The target is the putative phospholipid-binding protein: MIGQASTLDTGCATEAYDSVRTHLMERQIAHRAFGRIYDLHVDCSGGRVVLQGRCRTYHTKQLAHEAALDLAESSARVDNQIVVG

The starting binder is a nanobody, numbered sequentially along its chain: QVQLQESGGGLVQAGGSLRLSCAASEHTFSILRLGWFRQAPGKEREFVAAIKTLFGSTYYADSVKGRFTISRDNAKRTQYLQMSSLKPEDTAVYYCAAGPITRDYSDVSTVDYWGQGTQVTVSS

Modelled complex:
Amino acid sequence: MIGQASTLDTGCATEAYDSVRTHLMERQIAHRAFGRIYDLHVDCSGGRVVLQGRCRTYHTKQLAHEAALDLAESSARVDNQIVVG
Amino acid sequence: QVQLQESGGGLVQAGGSLRLSCAASEHTFSILRLGWFRQAPGKEREFVAAIKTLFGSTYYADSVKGRFTISRDNAKRTQYLQMSSLKPEDTAVYYCAAGPITRDYSDVSTVDYWGQGTQVTVSS
Repeated sequence: MIGQASTLDTGCATEAYDSVRTHLMERQIAHRAFGRIYDLHVDCSGGRVVLQGRCRTYHTKQLAHEAALDLAESSARVDNQIVVG
Repeated sequence: QVQLQESGGGLVQAGGSLRLSCAASEHTFSILRLGWFRQAPGKEREFVAAIKTLFGSTYYADSVKGRFTISRDNAKRTQYLQMSSLKPEDTAVYYCAAGPITRDYSDVSTVDYWGQGTQVTVSS
């Protein structure tokens, strides 16, 4: 296995993730946002972490964003689609 | 509470190798940032290596890259630091560390749990 150091290679990269790791990531994000995100879903593929859900404040959306950045590899992109409203 | 117990330290000649082990008392091992820091006499505790357990990413201080390797065994709740090509400047007390997964993995302030430390002495 060549350790490709491409700009798109992350901990969310080309290997199939089992649902356990994705679920653990969701739980960690929810915890760091104090449980204030409704319908939180995390998709982790292709060097991206996509966050979906709803919350009441931009602060909560930012907490989720920061949690995703902490949890992922340093090269991962966070695509925060959480809706505030 | 997570309790961490280091082992494997000792006296070794320059150019030699040692493997440090750190056993954890909690099974939440798979969702932590694990790491090693070291402290030489009269110096601040400094970062050596870290692993973010969720996806397994590893990180190293520049001074040890290519010589040290961090790894883990989740079934045994143990992390390891394999040290090779040891130099006298690697002499220090080595501390096992654990805390939340964070981008700031090299900052001592992000560590929630420390081991007691194990002495590594590298003779010329």

All structures and binding outcomes here come from computed predictions, not measurements.

## Mutant 1

What does I101P+V108R do to the starting design? Predicted affinity rises, and this mutant becomes the running best. In CDR3, Pro101 keeps the isoleucine's backbone hydrogen bond to target Arg32 and its contact with target Leu71. Neither Val108 nor Arg108 touches the target consistently. The gain appears in CDR1, where Phe29 now rests against target Arg27 and Gln28 and forms a backbone hydrogen bond to Gln28. Proline may stiffen CDR3 usefully, but neither mutation can be credited alone.

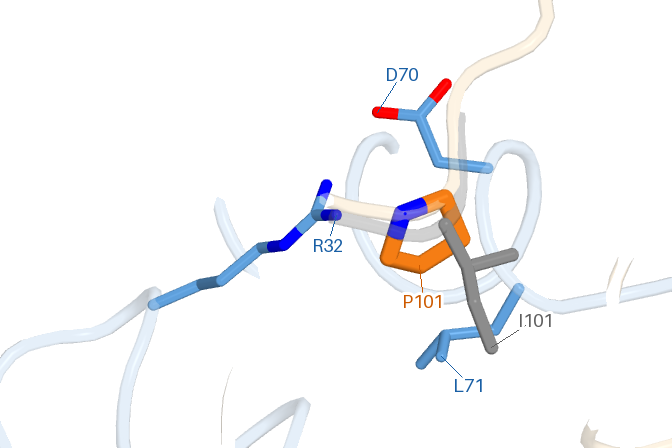
I101P near target Arg32, Asp70 and Leu71, with the old side chain gray, the new one orange and the target blue. Each close-up shows one of several predicted models, with close polar atoms joined by dashes; only those that persist from model to model count as bonds in the text.

## Mutant 2

How does adding T102K change things? The predicted effect is positive, so the running best now carries I101P+T102K+V108R. In CDR3, Thr102 only grazes target Asp70, whereas the longer, positive lysine forms a salt bridge with it. Binder Arg103 gives up its bridges to target Glu66 and Asp70, while binder Lys52, Tyr59 and Arg103 all gain contacts with target Ser74. This arrangement seems to outweigh placing lysine near the target's positive Arg32.

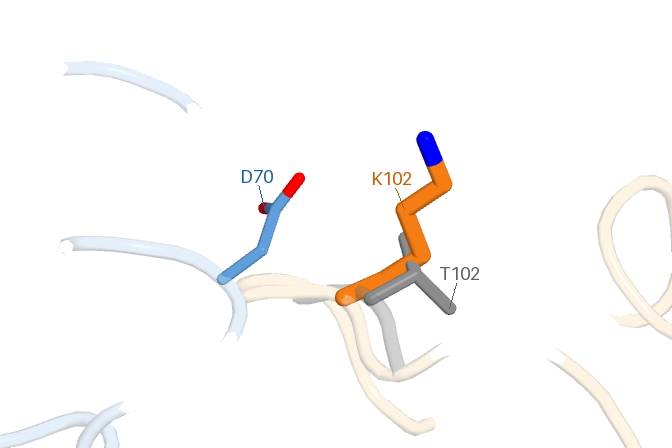
T102K beside target Asp70.

## Mutant 3

What follows from S57G+P100T? Predicted affinity falls sharply, and the running best stands. Glycine removes the CDR2 serine's contact with target Glu73, while CDR3 position 100 only brushes target Arg32 either way. The binder also loses the Lys102 salt bridge and the contacts of Lys52 and Tyr59 with target Ser74. Both mutations could loosen their loops.

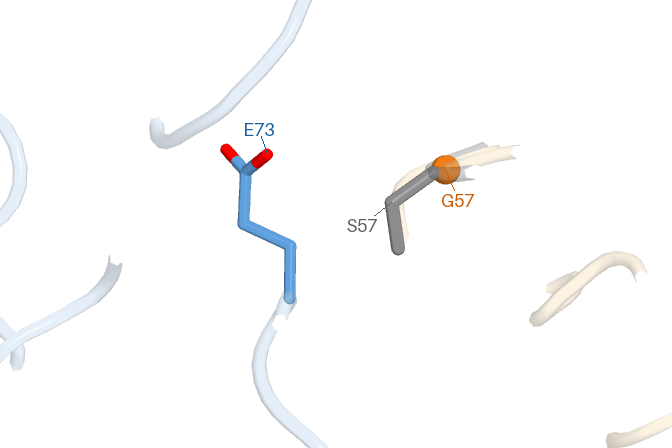
S57G beside target Glu73.

## Mutant 4

How does K102F fare? It is much less likely to bind, by the model, and is dropped. No reliable complex emerges. Phenylalanine cannot replace the lysine's salt bridge to target Asp70, and a bulky nonpolar ring probably suits this charged spot poorly.

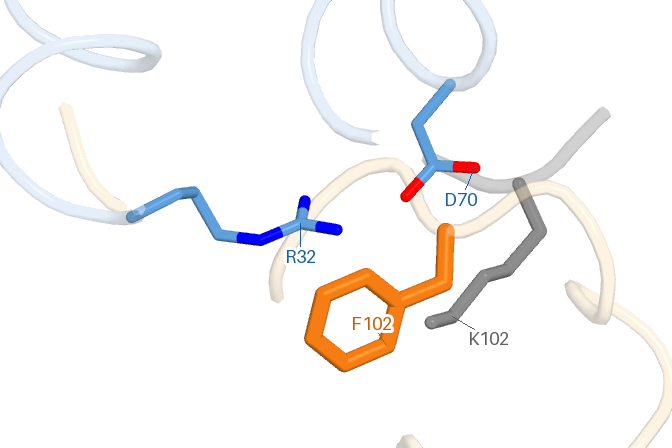
K102F with target Arg32 and Asp70.

## Mutant 5

What is the effect of R103N+Y105S in CDR3? The pair is predicted to be very harmful and is not kept. Asn103 retains the backbone hydrogen bonds to target Asp70 and Ser74 but loses the arginine's contact with Leu69. Ser105 lacks the tyrosine's contact with target Ser74, and binder Lys52 and Tyr59 let go of that residue too. Side-chain reach seems to matter at one or both positions.

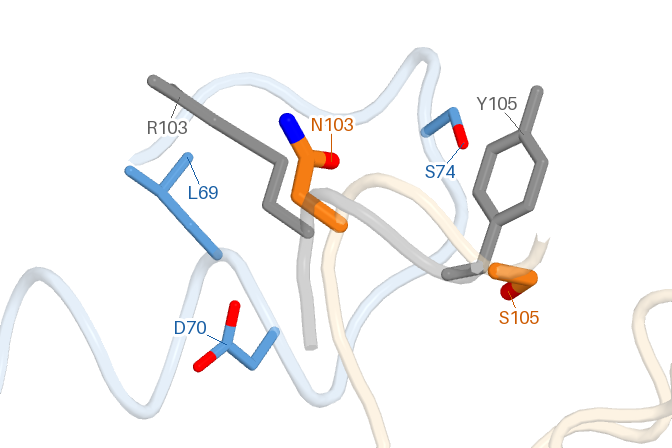
R103N+Y105S with target Leu69, Asp70 and Ser74.

## Mutant 6

Does I31L in CDR1 matter? Its predicted effect is strongly negative, so Ile31 stays. Neither side chain holds a lasting target contact, yet nearby Phe29 loses its hold on target Arg27 and Gln28. Isoleucine, which branches closer to the backbone, may shape the loop that presents the ring.

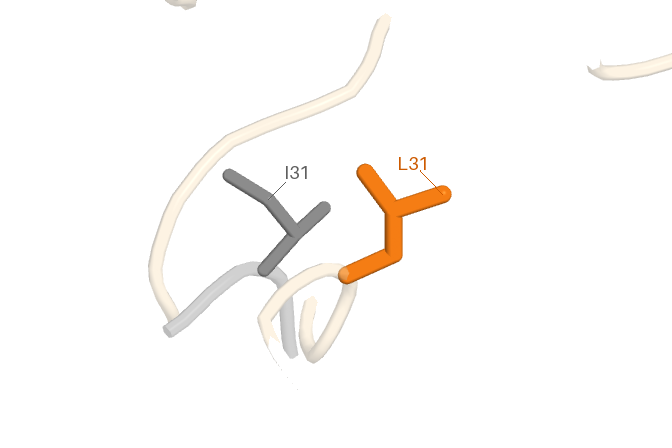
I31L, with no target residue close enough to draw.

## Mutant 7

What happens with F55Q+P101Q? Predicted affinity falls, leaving the running best unchanged. In CDR2, Phe55 lies against target Arg21, Met25, Cys44 and Ala72. Gln55 instead touches target Glu73 and hydrogen-bonds to the Leu71 backbone. Gln101 adds bonds to the backbone of target Asp70 and Leu71, and binder Arg103 regains its Asp70 salt bridge. However, binder Lys52 loses its bonds to the target backbone, and Leu54 leaves target Met25. The new polar contacts apparently cannot repay these losses.

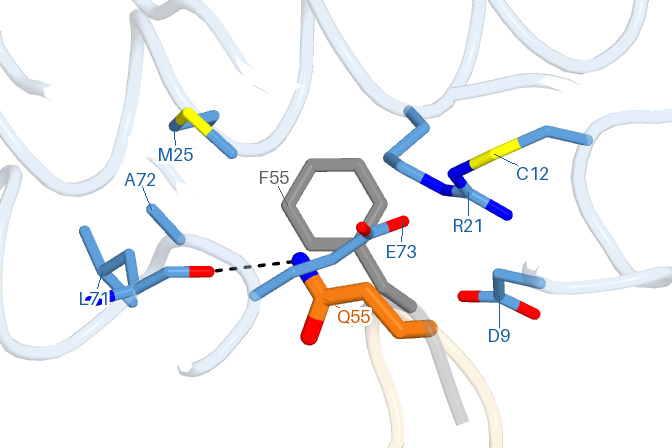
F55Q among target Cys12, Arg21, Met25, Leu71, Ala72 and Glu73.

## Mutant 8

How does P101D+K102F compare? The mutant is far less likely to bind, by the model, and is discarded without a dependable bound structure. Aspartate puts a negative charge where proline touches target Asp70 and Leu71, which could be repulsive. K102F is already very damaging alone, though, so the aspartate's share is unknown.

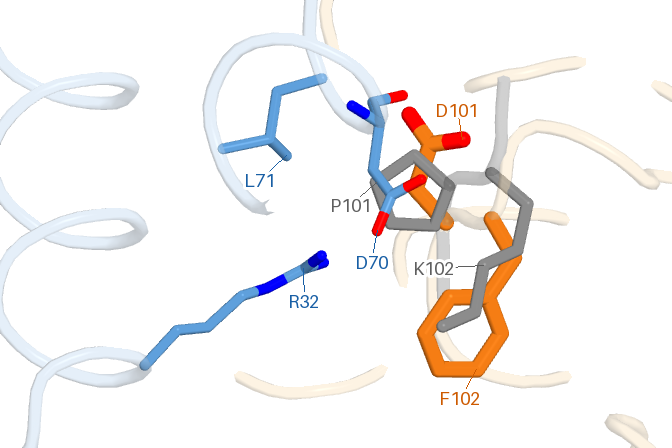
P101D+K102F near target Arg32, Asp70 and Leu71.

## Mutant 9

What does F29L do in CDR1? It is predicted to be harmful, so Phe29 remains. The ring lies against the target's helical Arg27, Gln28 and His31, with a backbone hydrogen bond to Gln28. Leucine merely skims Gln28. Being hydrophobic is apparently not enough, and the broad, flat ring may be what fits.

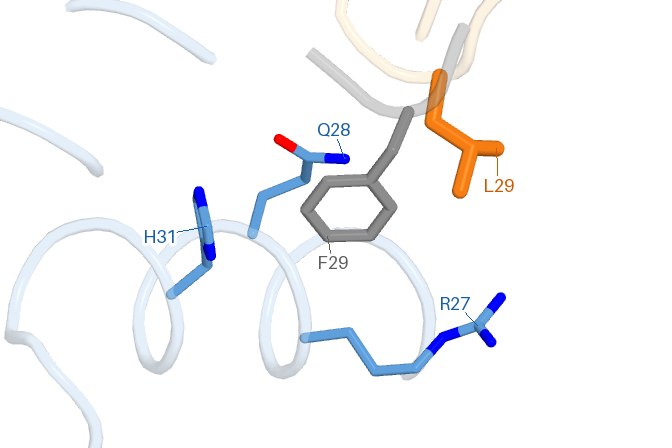
F29L facing target Arg27, Gln28 and His31.

## Mutant 10

And F29L+R103F? Predicted affinity falls steeply, and both mutations are set aside. The model cannot place the binder with confidence. Since F29L alone costs less, R103F probably adds damage, perhaps because a rigid ring cannot mimic the flexible arginine beside target Leu69, Asp70 and Ser74.

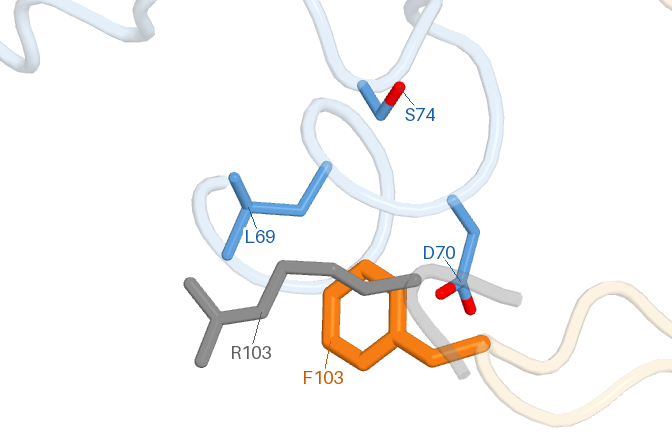
R103F with target Leu69, Asp70 and Ser74.

## Mutant 11

What comes of F29Q+S30Q? The predicted effect is negative, and the running best holds. Gln29 keeps the backbone hydrogen bond to target Gln28 but none of the ring's packing. Binder position 30 only trades a faint contact with target Gln28 for one with His31. The missing ring is the likelier cause.

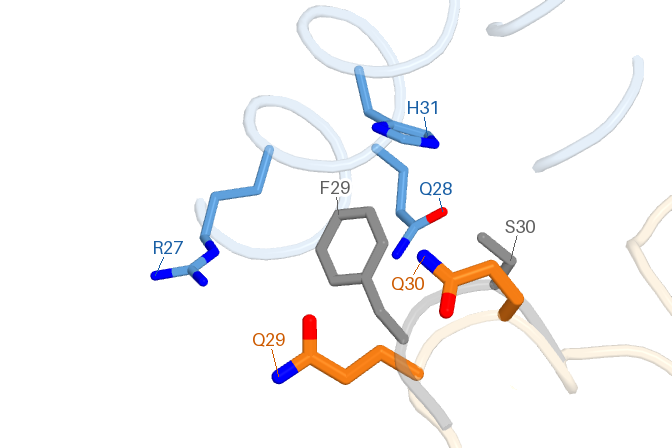
F29Q+S30Q facing target Arg27, Gln28 and His31.

## Mutant 12

How does the binder respond to F55E+Y59R in CDR2? It becomes much less likely to bind, by the model, and the pair is rejected. No trustworthy arrangement is found. Glutamate brings charge to the largely nonpolar site around target Met25, Cys44 and Ala72, while arginine replaces a tyrosine that touches target Ser74 and bonds to its backbone. Either could be responsible.

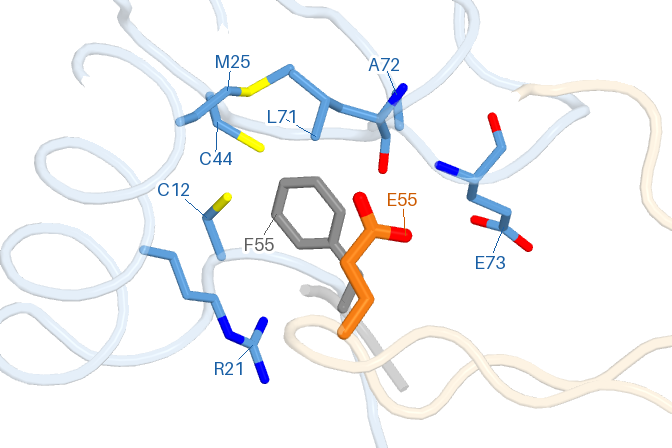
F55E overlaid on the earlier design's bound position, near target Arg21, Met25, Cys44 and Ala72.

## Mutant 13

What about F55N+R103K? This pair is predicted to be highly harmful and is left behind. The binding mode is too uncertain to read contacts from. Small, polar asparagine probably cannot cover the Phe55 site. Lysine preserves the charge of binder Arg103 beside target Leu69, but its own effect cannot be separated.

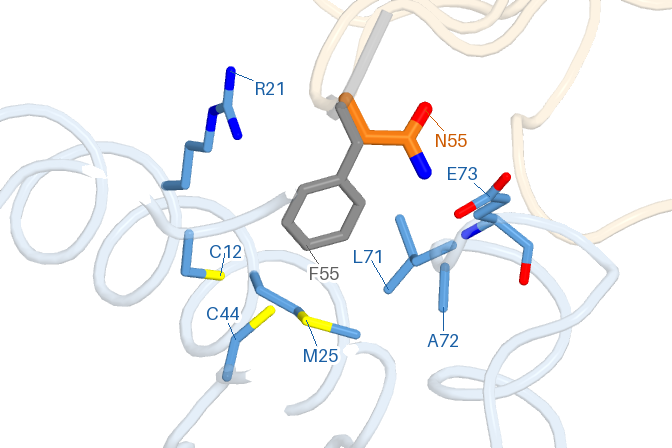
F55N superimposed on the earlier design's bound position, near target Arg21, Met25, Cys44 and Ala72.

## Mutant 14

Where does P101G+K102V lead? Predicted affinity falls a long way, so neither mutation is kept. Gly101 still bonds through its backbone to target Arg32 but loses the proline's contacts with Asp70 and Leu71. Val102 offers target Asp70 a backbone hydrogen bond in place of a salt bridge. Binder Arg103 bridges to target Glu66 and Asp70 again, while it and Lys52 lose their bonds to target Ser74. The restored bridges seem a poor substitute.

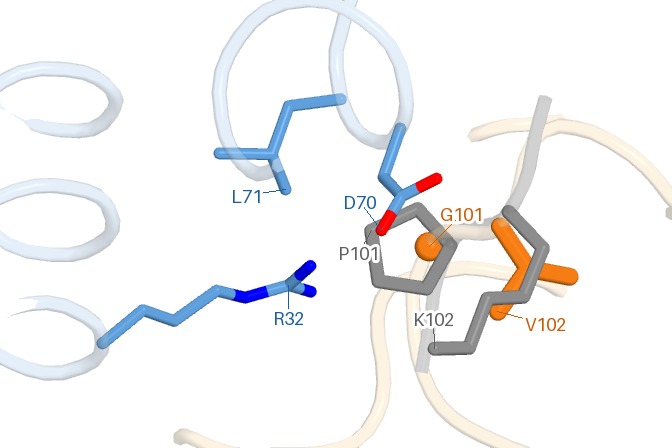
P101G+K102V with target Arg32, Asp70 and Leu71.

## Mutant 15

What does K102V do by itself? The predicted effect is strongly negative, and Lys102 stays. Short, uncharged valine scarcely reaches target Asp70, and binder Lys52 and Arg103 again lose their bonds to target Ser74. The lysine's salt bridge may therefore help position the binder for those contacts.

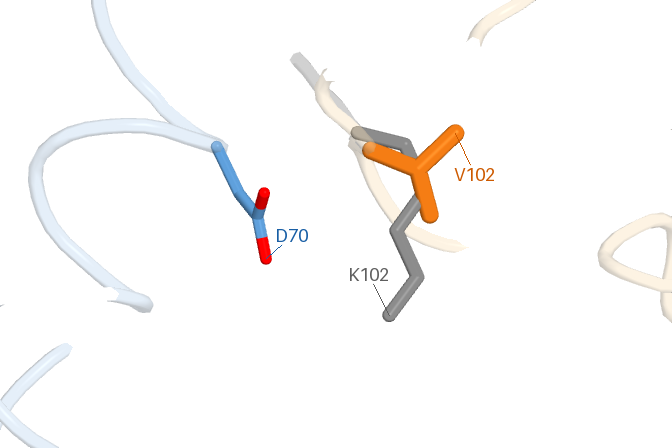
K102V beside target Asp70.

## Mutant 16

How does L32F+F55R turn out? It is far less likely to bind, by the model, and is not carried forward. No credible complex is predicted. In CDR1, phenylalanine may crowd the spot where Leu32 meets target Gln28, while Arg55 would bring positive charge close to target Arg21. Both explanations remain conjecture.

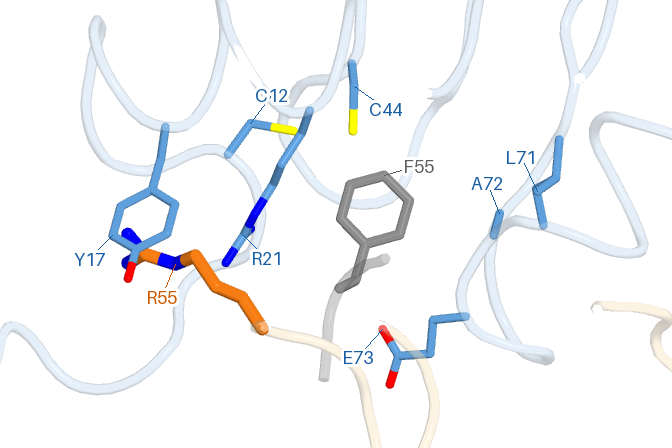
F55R laid onto the earlier design's bound position, near target Tyr17, Arg21, Cys44 and Ala72.

## Mutant 17

What results from L54I+K102G? Predicted affinity falls heavily, and the running best is retained. The model settles on no clear placement. In CDR2, Leu54 nestles among target Leu24, Met25 and Leu71, where isoleucine's shape might fit less well. Glycine also removes the salt bridge to target Asp70, which could suffice to explain the drop.

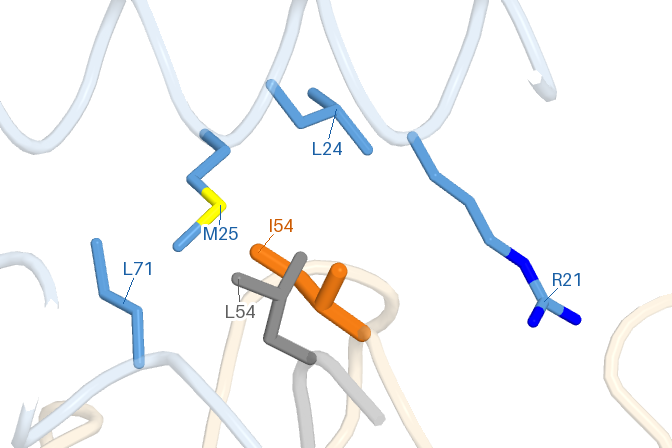
L54I among target Arg21, Leu24, Met25 and Leu71.

## Mutant 18

How does K52N in CDR2 perform? It is predicted to be very harmful and is discarded. Lysine hydrogen-bonds to target Ser74 and the backbone of Asp70 and Ala72. The shorter asparagine bonds to target Glu73 and the Leu71 backbone instead, and the binder shifts. Its Ser57 and Tyr59 lose their target contacts, although Arg103 recovers its salt bridges. Lysine's reach and charge probably suit the backbone oxygens where the target's helix gives way to a loop.

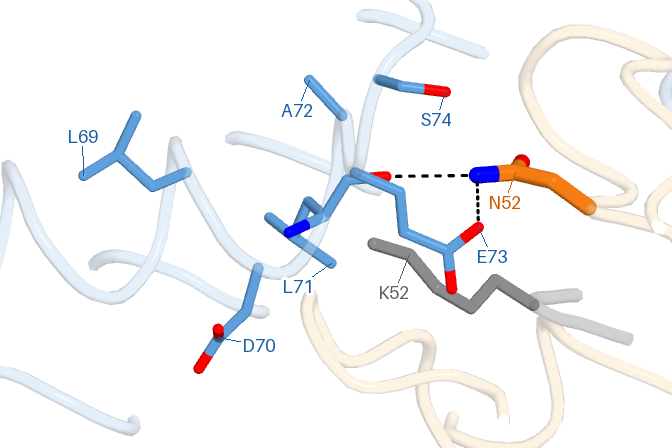
K52N beside the target stretch from Leu69 to Ser74.

## Mutant 19

What does F29Y+Y105V bring? The predicted effect is severely negative, so the running best stands. Tyr29 only grazes target Gln28, hinting that the added hydroxyl disturbs the ring's fit. Val105 loses the tyrosine's contact with target Ser74. Binder Lys52 and Arg103 also release target Ser74, and Leu54 leaves target Leu71. The two mutations' shares cannot be separated.

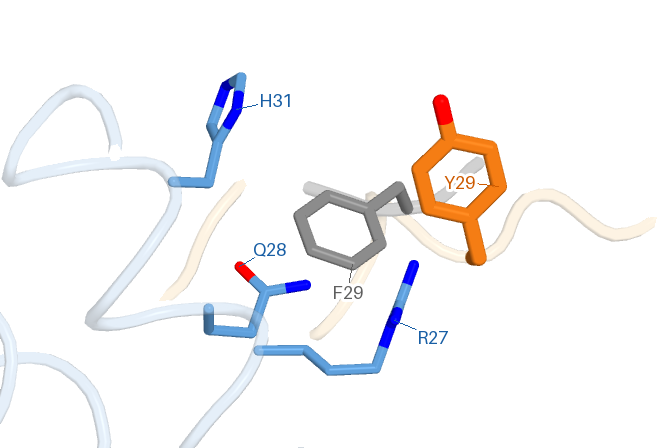
F29Y facing target Arg27, Gln28 and His31.

## What this target wants

The best design overall is mutant 2, carrying I101P+T102K+V108R. Its predicted affinity is far above the starting design's, though its modelled interface is only moderately certain.

Its sequence is: QVQLQESGGGLVQAGGSLRLSCAASEHTFSILRLGWFRQAPGKEREFVAAIKTLFGSTYYADSVKGRFTISRDNAKRTQYLQMSSLKPEDTAVYYCAAGPPKRDYSDRSTVDYWGQGTQVTVSS

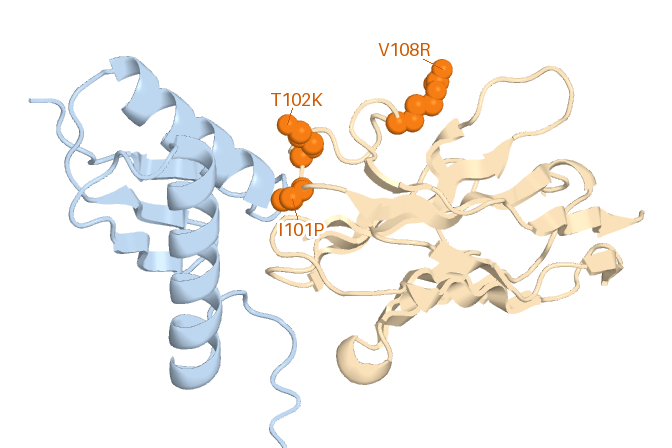
The final complex, with the target pale blue, the binder pale orange and side chains that differ from the start shown as orange spheres.

On the target's helical face, the predictions favor nonpolar binder side chains: Phe29 against target Arg27, Gln28 and His31, Leu54 among target Leu24, Met25 and Leu71, and Phe55 by target Met25 and Cys44. Binder Ile31 appears to support Phe29 indirectly.

Around target Asp70 to Ser74, they favor long, positive side chains: Lys102 for the salt bridge and Lys52 for hydrogen bonds. Binder Pro101, Arg103, Ser57, Tyr59 and Tyr105 complete this patch, though none is tested alone.

The predictions argue against replacing Phe29, putting polar or charged residues at binder position 55, shortening Lys52 or making position 102 nonpolar. Extra hydrogen bonds or salt bridges are not expected to help when they come at the cost of nonpolar packing or the contacts with target Ser74.